# Mutations in a minibinder against ribonuclease E inhibitor RraB

The target was ribonuclease E inhibitor RraB from the Terrabacteria group.

Target sequence: MSWLSKVLGGSKKQPSQQAAKGSLDQATLGQLARAGADLGKATDVVNYLYLPDEALAQEAGLELRSAGFAVQVRPAAKGPTWLARANKDMIPTAANIQQMREQFEGLASRLGGEYDGWEAAITR

Starting binder sequence: MSRRDLILEFELADGSTVVIFDPRGAIERLAAAERAGAPAKWWVVGVDPDERVPVTSAELRALLEQ

Here is the predicted structure of the unmutated complex.
């Protein structure tokens, strides 16, 4: 029952072209553009950061709010960790997304969490 | 679950669309829609935008939890 994965992605392909999670970001930006987004316009970008417990998630939340994100802290929908869901309007250029990734990965490393990735609204 | 090739679109209440490449983030949105009891429109998207396949929340949950 995995025909969707096979049909849609050539089941063995990953968007990573080598090494860095930056190539996953390039694939996501490509799909936004193909879906009609104007990548030169600000849009809502949401990040998913997971921390081992509530206190660490709230600590991440304080730092991210200071950096201009709106943050919701909740138990993760799956597993024992806590989600810090952080969003703001930003222009989703490759450089901005790379800088954002470095920020979230650095925070995850400092607090013992995991940065999972991001999503974006389509703004035309 | 880590299906990095899975690209999802869903329609917000105001009719706008979000592109999600993050499977755990999709699980979060799916769980939120289920808790709210709100109908949600989901598509699994191929490389070509014309290859959008509509899926129900139940079908999406089954796919994401494989």

All structures and effects on binding below were a prediction model's estimates, and none was measured.

## Design 1: Asp5→Ala + Ile20→Thr + Ala31→Glu + Val47→Pro

The binder with these four mutations was predicted to underperform the starting design by a wide margin. Binder Ile20 had rested against target Glu119, while the other three residues had only grazed the target. Afterwards the model could not place the binder reliably. Putting a smaller, polar side chain at position 20 may have contributed, but no single mutation could be blamed. The starting sequence remained the working design.

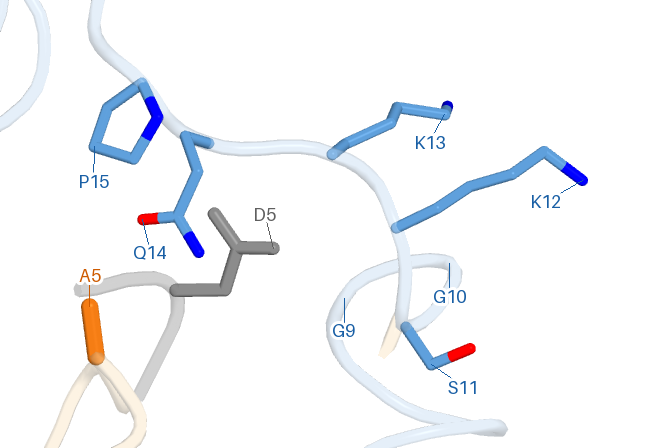
Asp5→Ala overlaid on the earlier pose near target Lys12, Lys13 and Gln14, with the old side chain gray, the new one orange and target residues blue. The close-ups each come from a single predicted structure, whose polar contacts are dashed; the discussion ignores those that don't recur across predictions.

## Design 2: Val55→Met

After Val55→Met, the predicted affinity was about the same. Neither side chain at this binder loop position kept steady contact with the target, so methionine's extra length apparently had little to offer. The mutation was not kept.

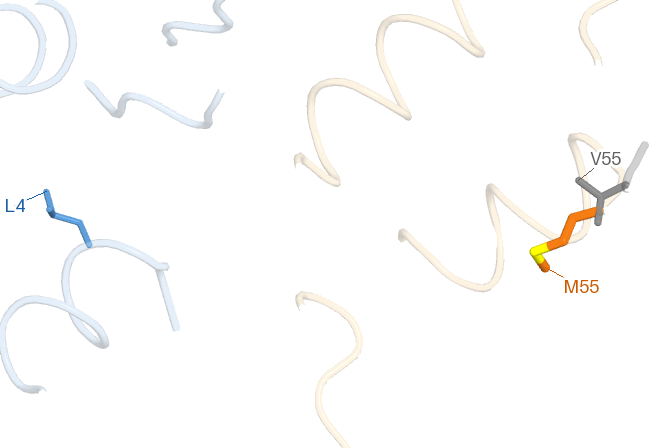
Val55→Met, shown with target Leu4.

## Design 3: Arg24→Ile

Arg24→Ile probably impaired binding, according to the model, and was dropped. In the binder's first helix, Arg24 had lain against target Tyr50 and Asp116, formed a salt bridge with Glu114 and hydrogen-bonded to the backbone of Lys78. With isoleucine, no dependable binding arrangement emerged. A short hydrocarbon side chain supplies neither charge nor hydrogen bonds, which likely made it a poor partner for this acidic patch.

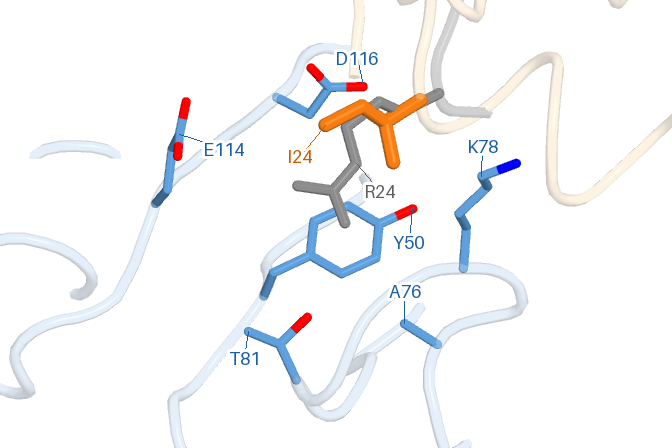
Arg24→Ile beside target Tyr50, Lys78, Glu114 and Asp116.

## Design 4: Val18→Trp

For Val18→Trp, the model expected binding to rise sharply. On the binder's second strand, valine had touched target Glu119 and Ala121. Tryptophan kept both and also reached Asp44, Val46 and Ala120. Its broad indole ring presumably covered a part of the target's sheet that valine was too small to bury. This variant became the working design.

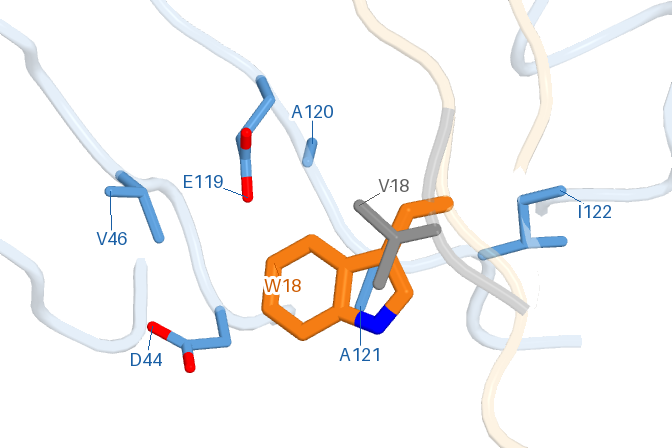
Val18→Trp among target Asp44, Val46, Glu119, Ala120 and Ala121.

## Design 5: Phe10→His + Phe21→Gly + Asp22→Tyr + Arg29→His

The predicted consequence of these mutations was greatly weakened binding. In the binder loop after the second strand, Gly21 gained a backbone hydrogen bond with target Trp118 but gave up phenylalanine's contacts with Leu24 and Ala27. Binder residue 22 left target Asp116 and Gly117 for Leu24.

In the first helix, binder His29 replaced a salt bridge to target Glu119 with hydrogen bonds to Tyr48 and Glu119, while binder His10, on the first strand, lost touch with that glutamate. The binder also shifted on the target, so the causes could not be separated. None of the mutations was kept.

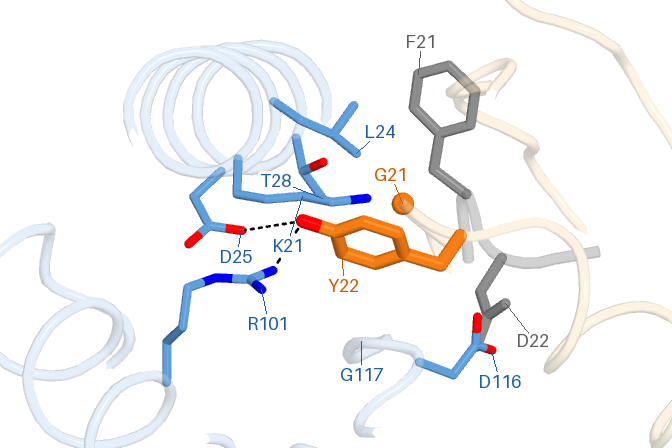
Asp22→Tyr and Phe21→Gly near target Leu24, Thr28, Asp116 and Gly117.

## Design 6: Phe10→Tyr + Val19→Leu + Phe21→Val + Glu65→Gln

Following these mutations, the target was predicted to be bound less well than by the working design, which stayed in place. Binder Tyr10 added a hydrogen bond to target Glu119, and binder Val21 traded target Ala27 for contact and a backbone hydrogen bond with Trp118. On the second strand, binder Leu19 lost valine's contact with target Ile122. Binder position 65 stayed peripheral.

Elsewhere, hydrogen bonds to target Gln31, Tyr50 and Lys78 disappeared. These scattered losses may have outweighed the new bonds.

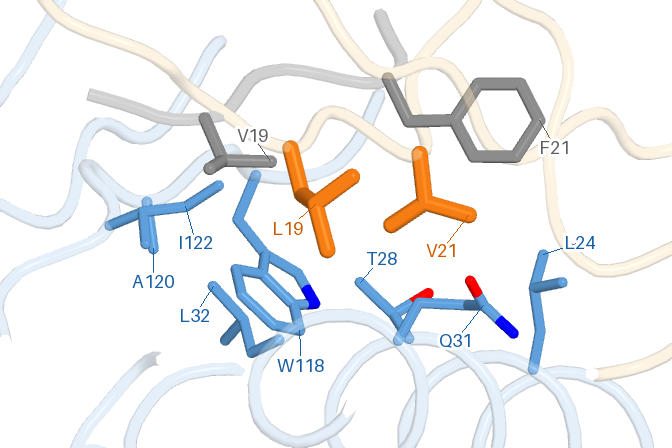
Val19→Leu and Phe21→Val with target Leu24, Leu32, Trp118 and Ile122.

## Design 7: Phe21→Asn

The binder with Phe21→Asn was predicted to outbind the working design, and replaced it. Phenylalanine had leaned on target Leu24 and Ala27. Asparagine sat against Leu24 and Thr28, hydrogen-bonded to Thr28, and engaged the backbone of target Trp118 through both its own backbone and its side chain.

Glycine and valine had also made the backbone pairing, in designs carrying other mutations. What set asparagine apart was probably its small amide, which can both donate and accept hydrogen bonds.

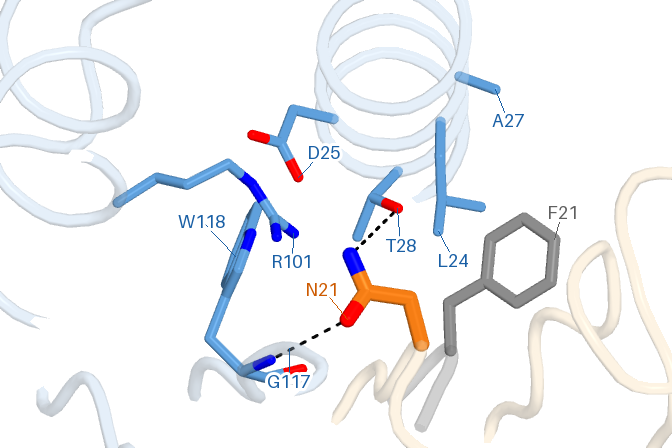
Phe21→Asn beside target Leu24, Ala27, Thr28 and Trp118.

## Design 8: Arg4→Trp

After Arg4→Trp, the computed affinity was essentially unchanged. The mutation removed a positive charge from a binder loop near target Lys21, but tryptophan found no lasting partner. Any repulsion it relieved was presumably weak, and Arg4 was retained.

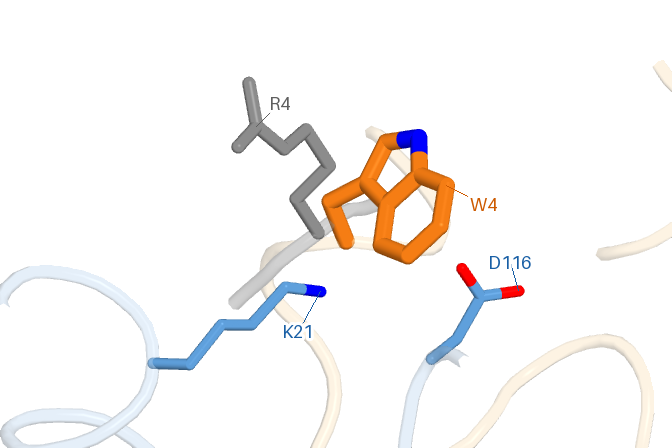
Arg4→Trp, shown with target Lys21 and Asp116.

## Design 9: Phe10→Tyr + Gly25→Tyr + Arg29→Asn + Glu65→Tyr

By the model's estimate, this combination severely impaired binding, and it was discarded. Binder Arg29 and Glu65 had formed salt bridges with target Glu119 and Lys78, respectively, and both were lost. Binder Tyr25 introduced a large ring against target Tyr50 and Asp116, binder Asn29 bonded to target Tyr50 and Ala77, and binder Tyr10 again bonded to target Glu119.

The binder moved, and its Arg24 lost its hold on target Tyr50. Crowding at the former glycine and the missing charge pairs were both plausible causes, although neither was tested alone.

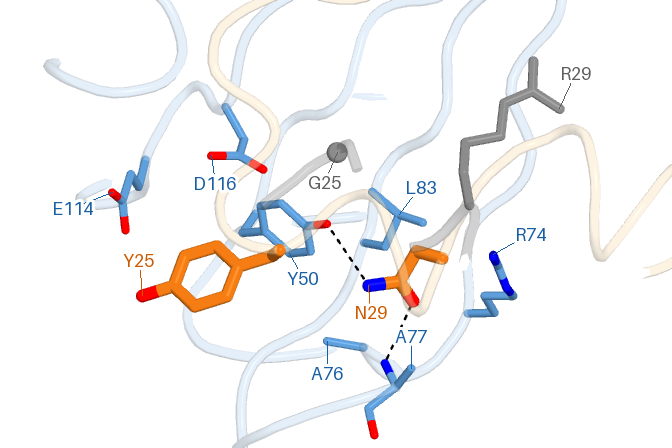
Arg29→Asn and Gly25→Tyr near target Tyr50, Ala77 and Asp116, with the old binder overlaid on the new pose.

## Design 10: Thr17→Arg

For Thr17→Arg, the model expected binding to hold. Both residues paired the binder's second strand with target Ile122 through the backbone. Arginine also touched Ile122 and hydrogen-bonded to the backbone of target Ala35, but brought its charge close to target Arg124. Gain and cost may have cancelled, and Thr17 stayed.

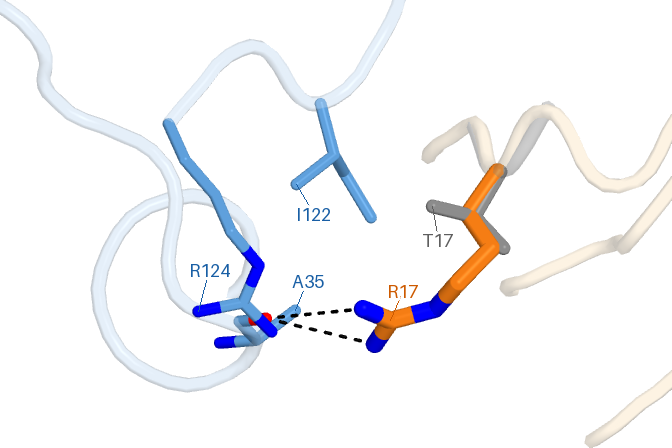
Thr17→Arg with target Ala35, Ile122 and Arg124.

## Design 11: Asp22→Ser + Glu28→Tyr + Val45→Leu + Val47→Pro

The modelled consequence of these mutations was strengthened binding, and all four entered the working design. Binder Asp22 had held a negative charge beside target Asp116. Serine replaced that likely repulsion with a hydrogen bond and also touched target Tyr48.

In the first helix, binder Tyr28 lay against target Tyr48, Leu83 and Arg85, giving up glutamate's hydrogen bonds and its salt bridge with Arg74. On the third strand, binder Leu45 kept the contact with target Gln31, and binder Pro47 in the following loop newly met target Trp3. Serine offered an attractive chemical explanation, but the gain could only be credited to the set.

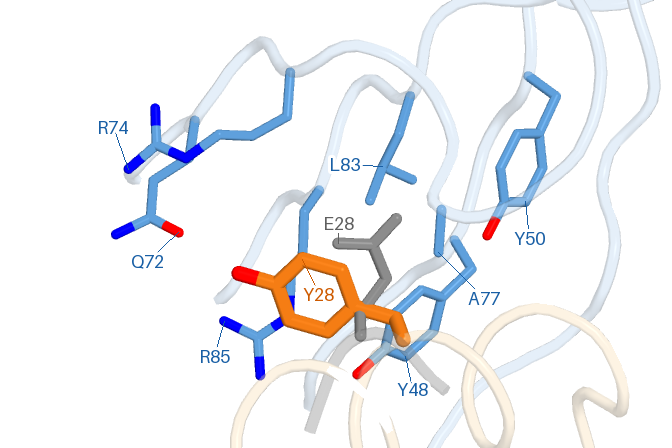
Glu28→Tyr among target Tyr48, Arg74, Leu83 and Arg85.

## Design 12: Arg4→Val

Following Arg4→Val, the target was expected to be bound about as well as by the working design. Binder Arg4 had now been lying near target Lys12, which valine only brushed. Removing a like charge from this loop again seemed to matter little, and the mutation was left out.

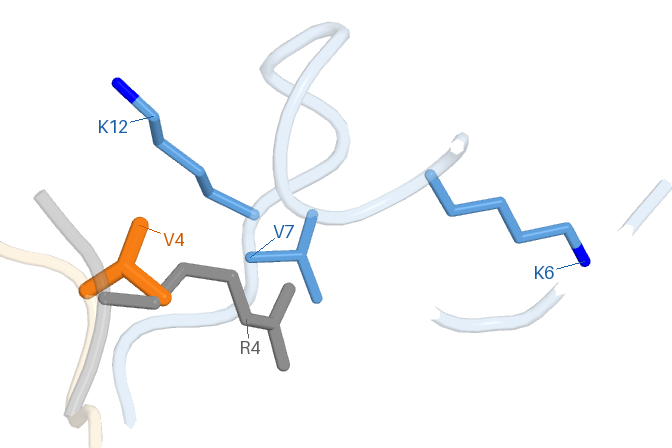
Arg4→Val near target Lys6, Val7 and Lys12.

## Design 13: Asp5→Ala + Val19→Ile + Ile27→Leu + Tyr28→Glu

The binder with these mutations roughly matched the working design in predicted binding and did not replace it. Binder Ala5 and Ile19 preserved their predecessors' contacts, while Leu27 in the first helix reached target Lys78. Binder Glu28 lost target Arg85 but recovered hydrogen bonds to Tyr50 and the backbone of Ala77.

This reversal suggested that Tyr28 was not essential to the gain in design 11, although the accompanying mutations could have masked a loss.

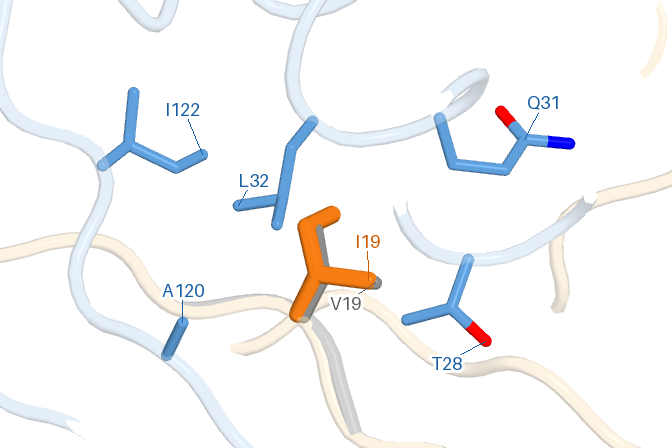
Val19→Ile beside target Leu32, Ala120 and Ile122.

## Design 14: Ile7→Thr

After Ile7→Thr, the predicted affinity stayed about level. On the binder's first strand, isoleucine had touched target Leu24, Ala27, Thr28 and Gln31, whereas threonine reached only Gln31. Binder Val19 regained contact with that glutamine, but the contacts did not clearly explain why the lost packing cost so little. Ile7 was retained.

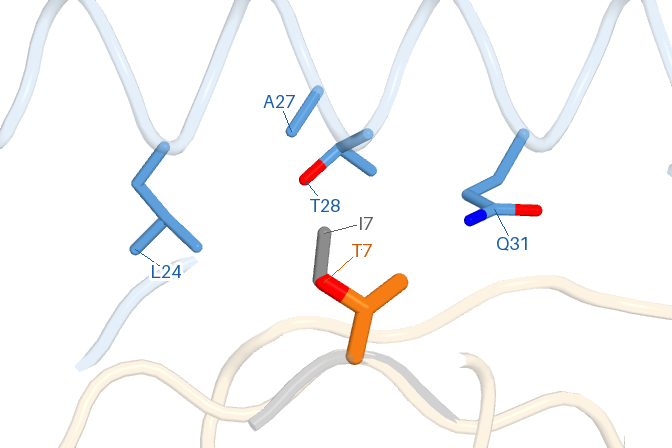
Ile7→Thr with target Leu24, Ala27, Thr28 and Gln31.

## Design 15: Trp18→Ile

Trp18→Ile probably weakened binding, as judged by the model, and was rejected. Isoleucine still covered target Glu119, Ala120 and Ala121 but fell short of Asp44 and Val46. Valine had lacked the same reach, which supported the inference that this position benefited from a side chain broad enough to span neighboring target strands.

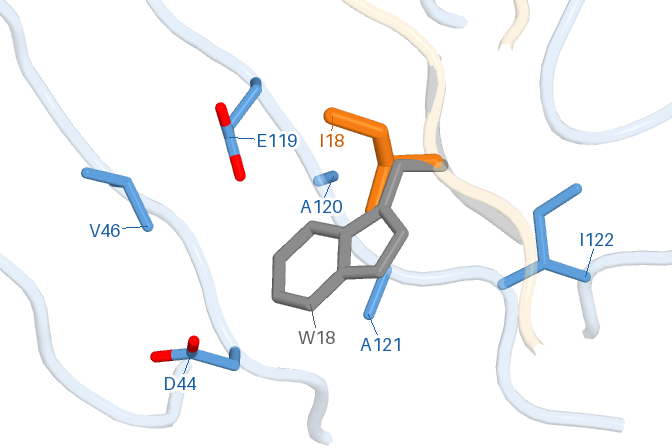
Trp18→Ile among target Asp44, Val46, Glu119 and Ala121.

## Design 16: Arg4→Pro

For Arg4→Pro, the model expected little change in binding. Proline removed the charge near target Lys12 and made no persistent contact of its own. With tryptophan, valine and proline all tolerated, this binder position appeared to contribute little. The working design was unchanged.

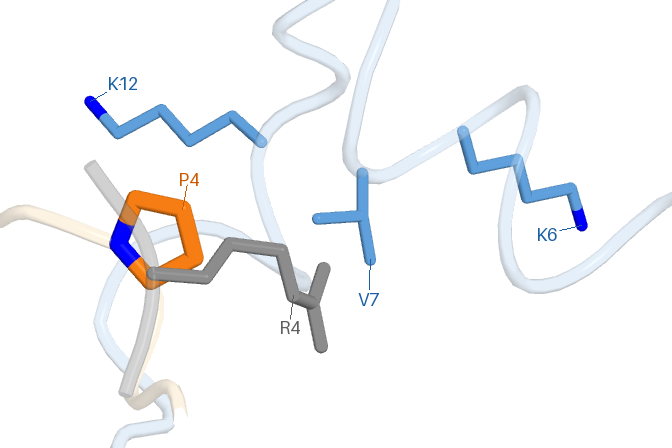
Arg4→Pro near target Lys6, Val7 and Lys12.

## Design 17: Ile20→Phe

The predicted consequence of Ile20→Phe was weakened binding, so isoleucine stayed. Both side chains rested on target Glu119, and the local contacts did not explain the difference. Farther away, binder Glu51 lost a hydrogen bond to target Trp3 and binder Glu65 lost its salt bridge with target Lys78, although other contacts formed. The larger ring may have altered how the binder sat.

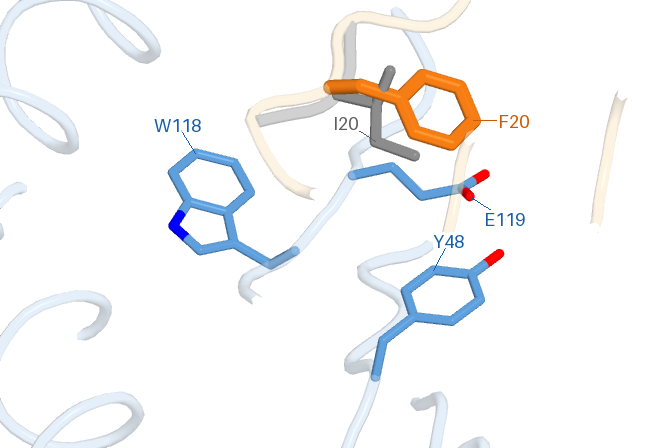
Ile20→Phe beside target Tyr48, Trp118 and Glu119.

## The final design

The best binder overall was design 11, which was predicted to bind far better than the start. It carried Val18→Trp + Phe21→Asn + Asp22→Ser + Glu28→Tyr + Val45→Leu + Val47→Pro.

Final sequence: MSRRDLILEFELADGSTWVINSPRGAIYRLAAAERAGAPAKWWVLGPDPDERVPVTSAELRALLEQ

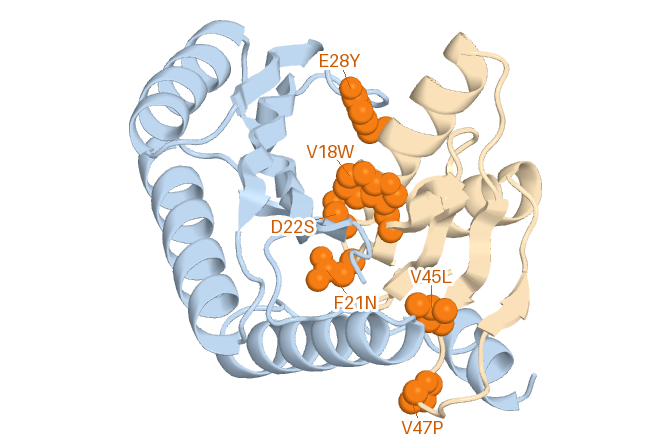
The final complex, with the target pale blue, the binder pale orange and the side chains that differ from the start as orange spheres.

## What the target wanted from a binder

The predictions favored an interface built around the binder's second strand and the following loop, where residues 17, 19 and 21 made backbone hydrogen bonds with target Ile122, Ala120 and Trp118. The clearest preferences were a broad aromatic at binder position 18, reaching target Asp44 and Val46, and a small amide at position 21, bonding to target Thr28 and Trp118. Single mutations also supported keeping isoleucine at binder position 20 and a long, positive arginine at position 24, facing target Glu114 and Asp116.

Less directly, combined mutations pointed toward a small, neutral hydrogen-bonding residue at binder position 22, proline at 47 against target Trp3, glycine at 25, and arginine at 29 paired with target Glu119. Binder position 28 appeared to accept tyrosine or glutamate, while positions 4, 7, 17 and 55 tolerated the replacements tried.

The predictions argued against shrinking binder Trp18, making position 24 hydrophobic or placing phenylalanine at 20. They also disfavored the combinations that removed binder Arg29 while putting a bulky ring at 22 or 25, both of which shifted the binder and fared much worse despite forming new hydrogen bonds.